# Reading side-chain changes in a minibinder against a YceI-like protein

The surface this binder covers combines a largely hydrophobic stretch of strand and loop with neighboring helices and loops that carry several acidic side chains and a tryptophan. It belongs to a lipid/polyisoprenoid-binding YceI-like domain-containing protein from Pseudomonadota.

Target sequence: MIQRCHMLLAGGLLLCTQVQAVEFKQVLANESSVTFAYKQMGVPLDGKFNKFAAQLAFDPAKIAKAQARIDIDVASIDTGSTEANDEVVGKLWFNAKTYPVASFVSTGLKALGDNRYEATGKLSIKGRTQEVKAPVTFQAAGNRGAFDGSFTIKRLDYAIGEGEWTDVGTVANEIQIKFHLVVKVAPSKK

Starting binder, 88 residues: MSRVERRLAAYRDVLERAESPEEFKESMIRFFSKRLEASGGRDPNGEINRHFLMFLKGYYRYHGRDEDEAEALFREVMREEREEERRE

Folding the sequences together gives this model.
């Protein structure tokens, strides 16, 4: 029996093998979603954005260094209706010809315990930028993980729906955004 | 009875069986009557009609109804409106 085996495993050698800061960097867009809920004429409806890209770096042990940028292709919107899809990419709504990308850029992440966080960042849509805060959970399994979160915006703060569409009795001002981002730990040259 | 009210009367069966039909009806009447009034009762590029159908299809979708039925009935309503306008 080697008494030294117990002592050498007590700390030093295990730390040496650990190369193992687990940093999630790769977003699997085809397994991820960005959806929204809205109310029009008193009717609650849902939609989604079918194309987006994300750049993130998240190590649960080093949240102060967390970074995220999500770029959404506005024209990929799917409201469930051809007529609404055609309308909302237009000038009075997203004006996707001029503003093809909506972006979230994180500015902070605060741990709330139990795999819960509060993300803070700047959301830019149609050339307007607002600070948003979103409660987010992160669940990991092996080299994969998922962020789940939601937050509410007021569409008129971004001039989404101008002219006659400013009537919030027609389309409510509050839009709930939900996201599910599937991520991996990937060996990266970054 | 306004044009918008006549249009919505064609959808009575769906509206009377639905959750919260009065908010939808009142909002449709308010929004589209204002737009028709501002346009002199005309819709030369079909924009008002596309929006009207858009909201009807959203209502059908939320209530689990076939949106093709909303569109088919809308085409009948538009045909009847054009015939009445020709007589007027």
């Amino acid at each position: 029996m080697i008494q030294r085996c117990h002592m050498l495993l007590a700390g030093g050698l295990l730390l040496c093998t650990q190369v193992q800061a687990v940093e999630f960097k790769q977003v699997l867009a085809n397994e991820s979603s960005v959806t929204f809920a809205y109310k029009q004429m008193g009717v609650p409806l849902d939609g989604k954005f079918n194309k987006f890209a994300a750049q993130l770096a998240f190590d649960p042990a080093k949240i102060a260094k967390a970074q995220a940028r999500i770029d959404i292709d506005v024209a990929s919107i799917d409201t469930g209706s051809t007529e609404a899809n055609d309308e909302v990419v237009g000038k009075l709504w997203f004006n996707a010809k001029t503003y093809p990308v909506a972006s979230f850029v994180s500015t902070g992440l605060k741990a709330l315990g139990d795999n819960r966080y509060e993300a803070t960042g700047k959301l830019s849509i149609k050339g307007r930028t607002q600070e948003v805060k979103a409660p987010v959970t992160f669940q990991a399994a092996g080299n994969r993980g998922a962020f789940d979160g939601s937050f509410t915006i007021k569409r008129l703060d971004y001039a989404i729906g101008e002219g006659e569409w400013t009537d919030v009795g027609t389309v409510a001002n509050e839009i709930q955004i939900k996201f599910h981002l599937v991520v991996k730990v990937a060996p990266s040259k970054k | 009875m306004s044009r918008v009210e006549r249009r919505l009367a064609a959808y009575r069966d769906v509206l009377e069986r639905a959750e919260s039909p009065e908010e939808f009806k009142e909002s449709m009447i308010r929004f589209f009557s204002k737009r028709l009034e501002a346009s002199g009762g005309r819709d030369p590029n079909g924009e008002i009609n596309r929006h009207f159908l858009m909201f009807l299809k959203g209502y059908y979708r939320y209530h689990g109804r076939d949106e093709d039925e909303a569109e088919a009935l809308f085409r009948e309503v538009m045909r009847e409106e054009r015939e009445e306008e020709r007589r007027e």

Every structure here is a model, and every verdict on binding is computed rather than measured.

Helix 2 of the binder lies against target M41 and reaches E164, W165 and D167. Helix 3 shares M41 and W165 and also meets target V43, P44, E83 and E87. Each variant is made from the best design so far, called the baseline, and compared with it.

## 1. F55Q

F55Q, in binder helix 3, is predicted to be harmful. The phenylalanine rests against target Q40, M41 and W165. Glutamine hydrogen-bonds to Q40 and still touches M41, but loses W165, and several contacts shift elsewhere. The new polar bond probably cannot repay the loss of aromatic packing. The starting design remains the baseline.

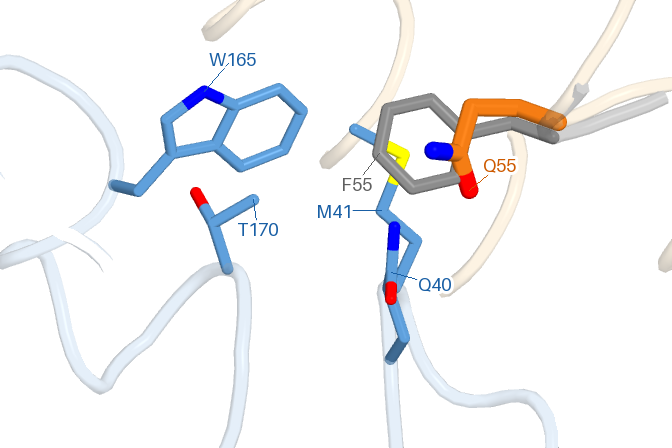
F55Q, with the old side chain in gray, the new one in orange, and target Q40, M41, W165 and T170 in blue. In every panel, a dashed line is a polar contact in that particular model; only those that persist from model to model count as bonds in the text.

## 2. H51E

The helix 3 change H51E is predicted to be strongly deleterious and is dropped. Histidine hydrogen-bonds to target E87 and lies against W165, whereas glutamate holds no lasting contact. The binder shifts, and its R30 loses a salt bridge to target D167. Repulsion between the new carboxylate and E87 is a likely cause.

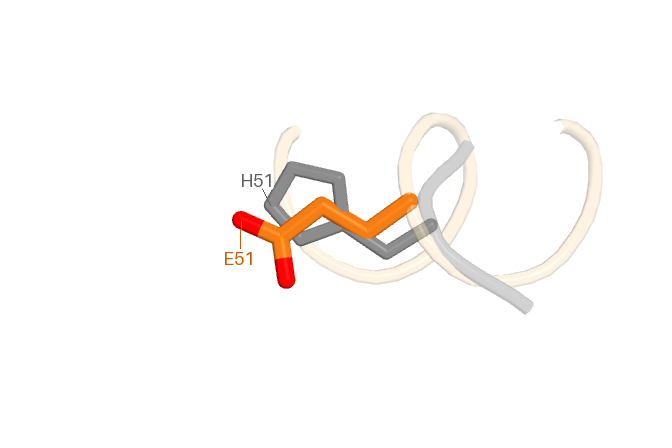
H51E, with the old binder laid onto the new pose and no target residue close enough to draw.

## 3. F32I

In helix 2, F32I is predicted to be neutral. The phenylalanine only grazes target M41, and isoleucine makes no stable contact with the target. A ring this peripheral appears to contribute little to the interface. The baseline keeps F32.

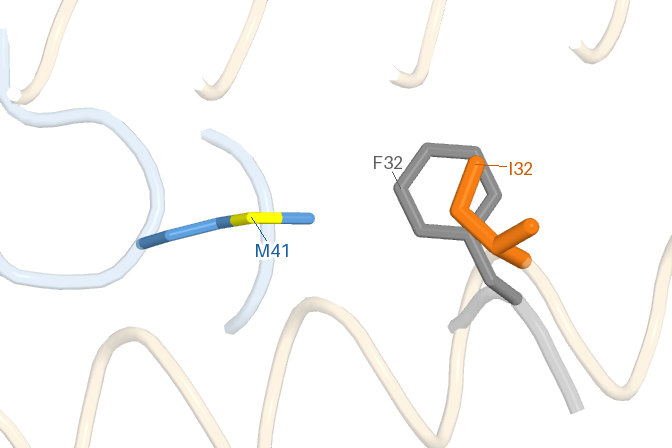
F32I beside target M41.

## 4. E85D

E85D, in binder helix 4, is predicted to be beneficial and becomes part of the baseline. Neither glutamate nor the shorter aspartate has a steady partner on the target. Elsewhere, binder E23 and S27 lose their packing against target G42 and M41, respectively. These contacts do not explain the gain.

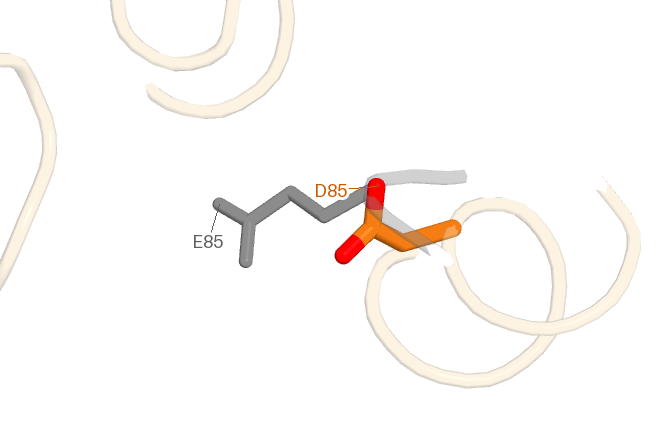
E85D, with no target residue near enough to show.

## 5. S33T

S33T is predicted to be harmless, but brings no advantage and is not kept. Threonine adds a methyl group at this helix 2 position while preserving the hydroxyl. Neither residue engages the target, which fits the unchanged result.

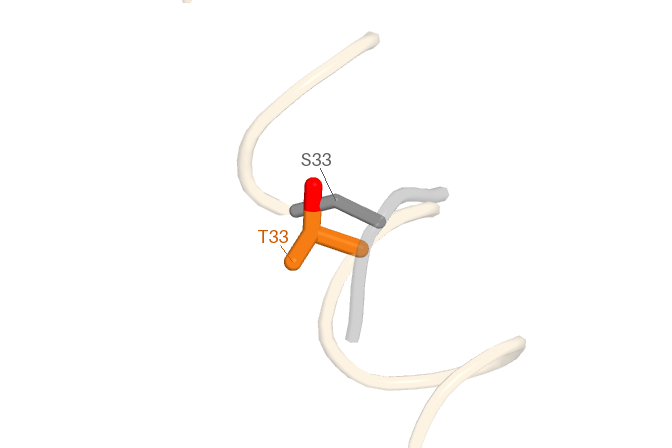
S33T, with no target residue in drawing range.

## 6. H51N

The prediction for H51N is neutral. Like histidine, asparagine hydrogen-bonds to target E87 and touches W165. It no longer packs against E87, but binder M54 picks up contact with both residues. Taken with H51E, this suggests that position 51 needs a hydrogen-bond donor more than a ring. The baseline retains histidine.

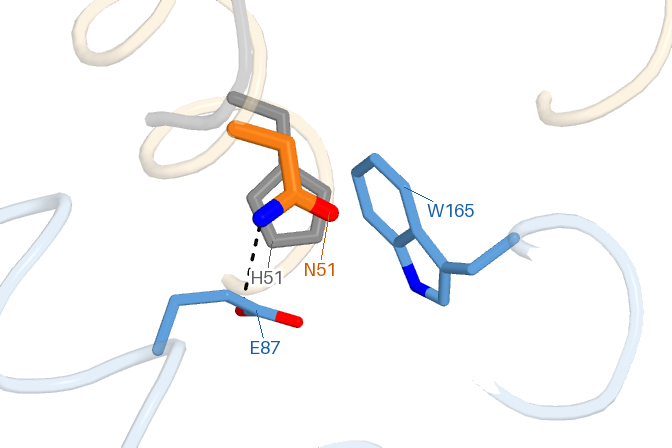
H51N with target E87 and W165.

## 7. S27D

On helix 2, S27D is predicted to be harmless. Serine and aspartate both merely brush target M41, so the added charge seems to find neither a partner nor a conflict. The change is not carried forward.

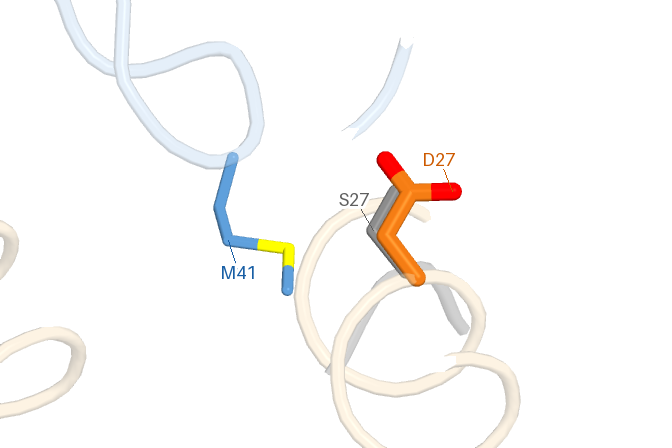
S27D next to target M41.

## 8. R50Y

R50Y, in helix 3, is predicted to be very harmful. In the baseline, arginine lies against target E83, and tyrosine keeps that contact. Removing a positive charge beside an acidic surface may be costly, although no salt bridge is modelled for R50 and the contacts alone do not explain so large a drop. Arginine stays.

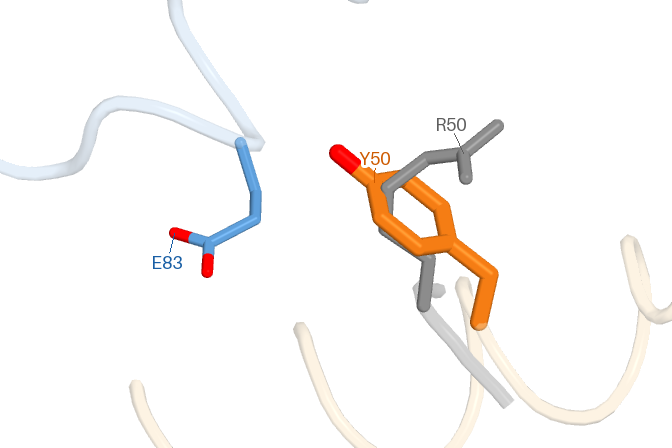
R50Y alongside target E83.

## 9. F55N

F55N is predicted to be deleterious and is set aside. In the current baseline, the ring spans target Q40, M41, W165 and T170. Asparagine hydrogen-bonds to Q40 and touches M41, but reaches neither W165 nor T170. As with glutamine, an amide appears to be a poor substitute for a broad nonpolar face.

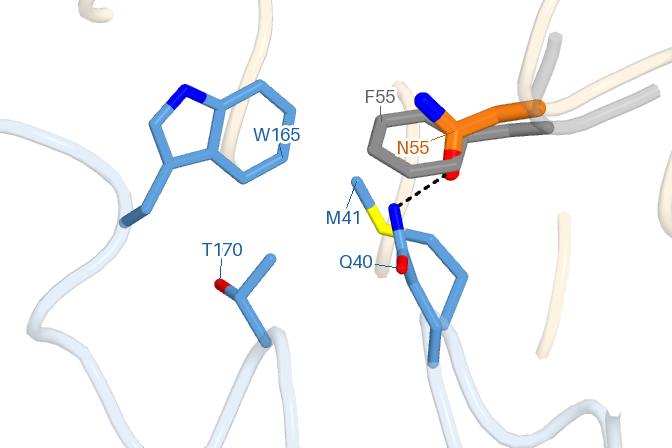
F55N among target Q40, M41, W165 and T170.

## 10. R35D

Reversing a helix 2 charge with R35D is predicted to be harmful. Arginine leans on target E164 and forms a salt bridge with it, while aspartate puts a negative charge near that same glutamate. Trading attraction for repulsion plausibly accounts for the result, and the baseline stands.

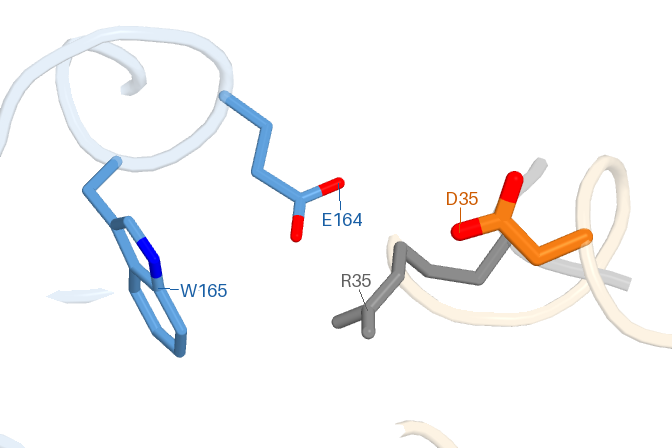
R35D with target E164 and W165.

## 11. S27A

S27A comes out neutral in the prediction. Alanine settles against target M41, which serine only skims. So small a gain in nonpolar contact is apparently too little to matter, and the serine hydroxyl seems dispensable. The baseline is unchanged.

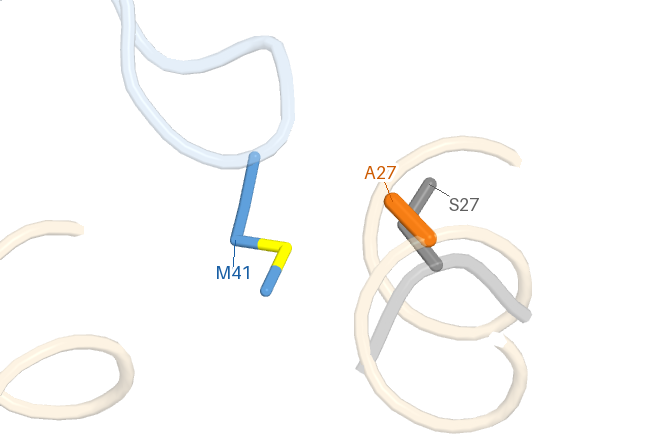
S27A beside target M41.

## 12. F31Y

Adding a hydroxyl through F31Y is predicted to be deleterious. From helix 2, phenylalanine fits against target M41, E164, W165 and T170. Tyrosine keeps M41 and T170 but loses E164 and W165. The site may be unable to accommodate the polar tip without displacing the ring. F31 is retained.

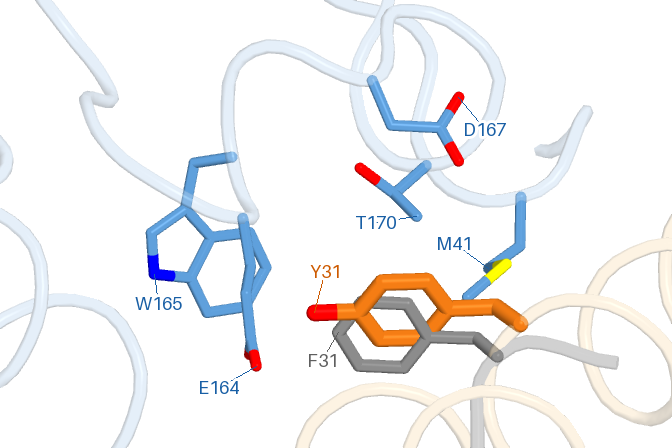
F31Y among target M41, E164, W165, D167 and T170.

## 13. S27T

The variant S27T is predicted to be harmful and is discarded. Threonine makes fuller contact with target M41 than serine does and reaches G169. However, binder F55 loses target T170, and binder R50 loses target E83. The branched side chain may nudge the interface out of its fit, though the contacts do not settle the cause.

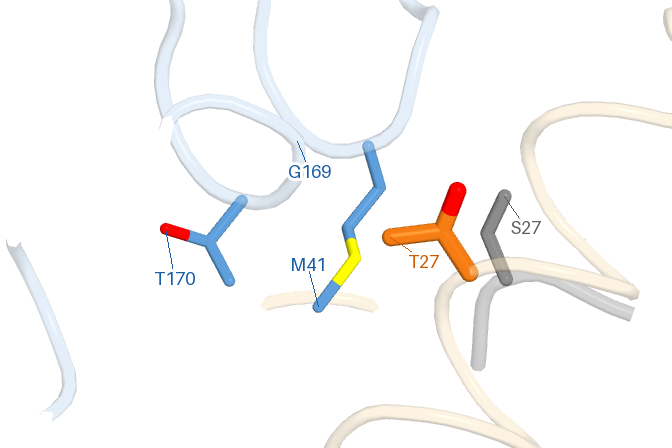
S27T with target M41, G169 and T170.

## 14. M54N

For M54N, in helix 3, the predicted effect is neutral. Methionine's packing against target E83 and A84 gives way to a hydrogen bond with S81. Binder K57 loses its salt bridge to E83, while binder K34 gains one to target D167. Gains and losses may roughly cancel, and methionine stays in the baseline.

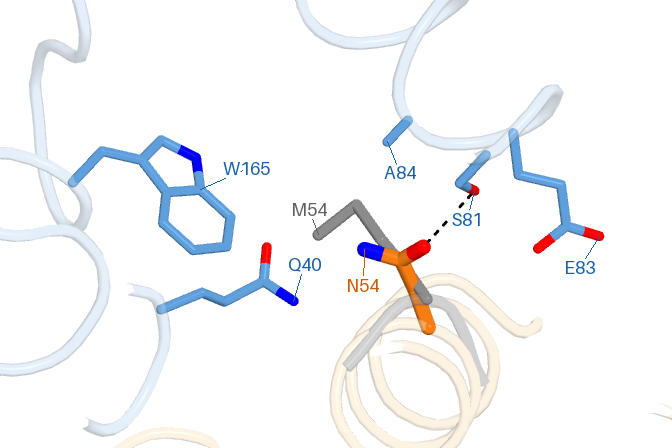
M54N with target Q40, S81, E83, A84 and W165.

## 15. S27R

S27R is predicted to be helpful and joins E85D in the baseline. Where serine hardly reaches target M41, arginine lies along M41 and G42 and hydrogen-bonds to the backbone of G169, although binder R50 loses contact with target E83. Arginine's long stem offers packing, and its tip can donate a bond to a backbone carbonyl. That pairing, which aspartate, alanine and threonine do not achieve here, probably explains the gain.

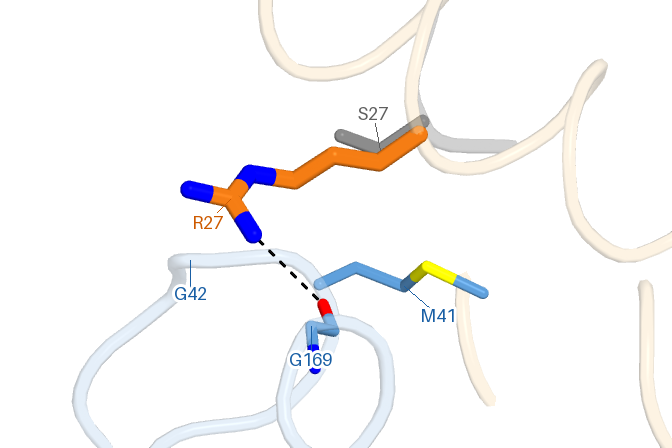
S27R with target M41, G42 and G169.

## 16. S20V

In a binder loop, S20V is predicted to be neutral. Neither serine nor valine makes lasting contact with the target, so the extra hydrophobic surface presumably has nothing there to cover. The baseline keeps serine.

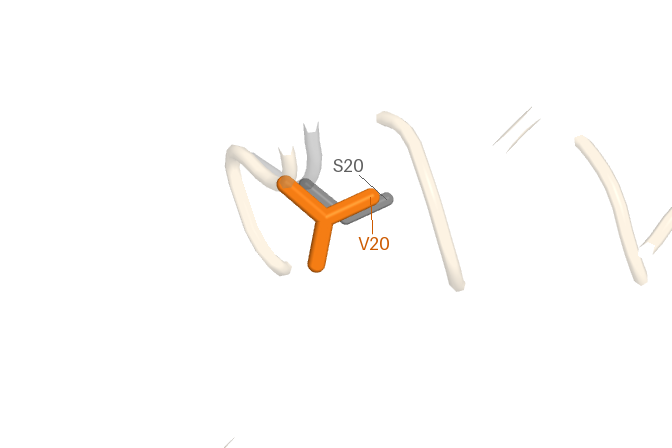
S20V, with no target residue close enough to draw.

## 17. E69D

The helix 4 change E69D is predicted to be severely deleterious and is not adopted. Neither side chain contacts the target steadily. Binder Y59 loses target V43, but that also happens in the neutral F32I variant, so the contacts leave the drop unexplained. Aspartate is less favorable in helices and might disturb the fold here, though the same substitution is predicted to help at binder position 85.

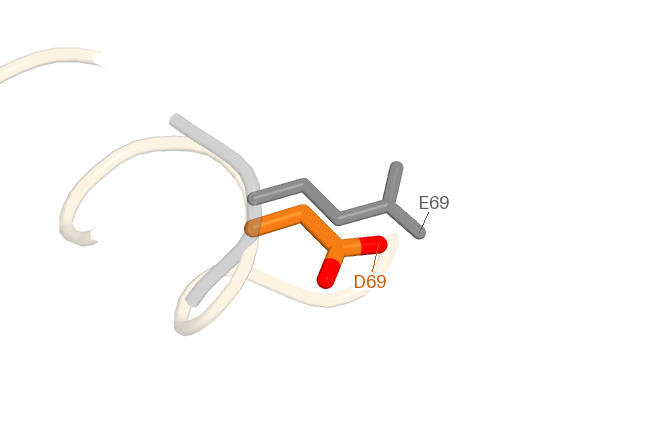
E69D, with no target residue within drawing distance.

## 18. N45K

N45K is predicted to be harmless. This binder loop position has no steady target partner as either asparagine or lysine. Added positive charge seems to offer little without an acidic group in reach, and the baseline stays as it is.

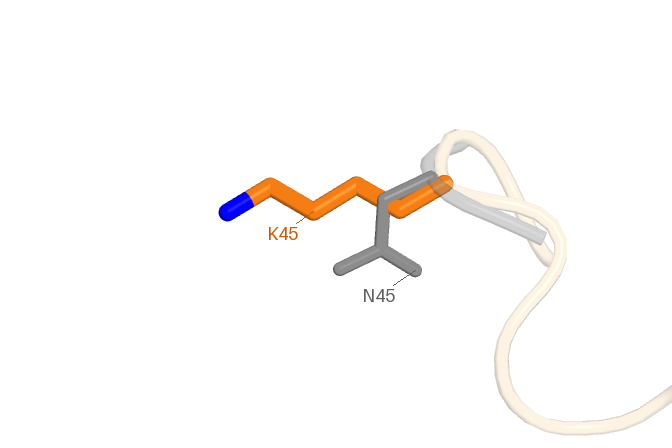
N45K, with no target residue near enough to appear.

## What the target asks of a binder

The best design carries E85D and S27R. It is predicted to be far better than the start, and its interface is modelled with confidence.

Final sequence: MSRVERRLAAYRDVLERAESPEEFKERMIRFFSKRLEASGGRDPNGEINRHFLMFLKGYYRYHGRDEDEAEALFREVMREEREEDRRE

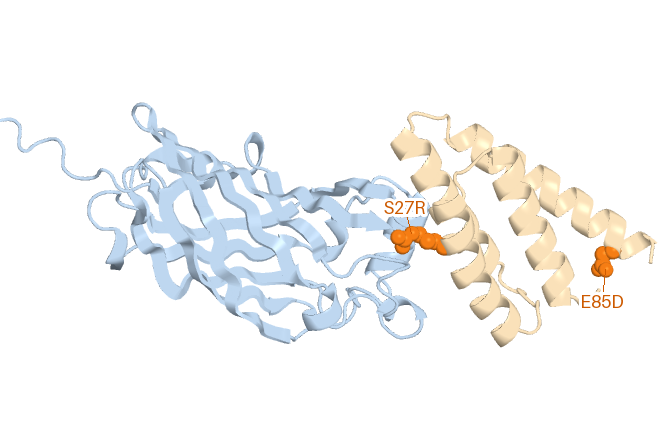
The final complex, with the target in pale blue, the binder in pale orange, and the side chains changed by E85D and S27R as orange spheres.

The predictions favor a nonpolar aromatic center, with binder F31 and F55 both covering target M41, W165 and T170. Binder F24, M28, Y59 and Y62 extend that cover across target M41, V43 and P44, though no variant tests them.

Around this center, they favor side chains that complement the target's acids and backbone: arginine at binder position 35 for target E164, a donor such as histidine or asparagine at 51 for target E87, and arginine at 27 to reach target G169. Arginine is also much preferred to tyrosine at 50, while position 54 accepts methionine or asparagine. Binder R30 and K57, also untested, form salt bridges with target D167 and E83, respectively.

The predictions argue against amides at binder position 55, tyrosine at 31, threonine at 27, and negative charge at 35 or 51. Away from the interface, they favor glutamate at 69 and aspartate at 85, so even a conservative change with no target contact needs checking at its own position.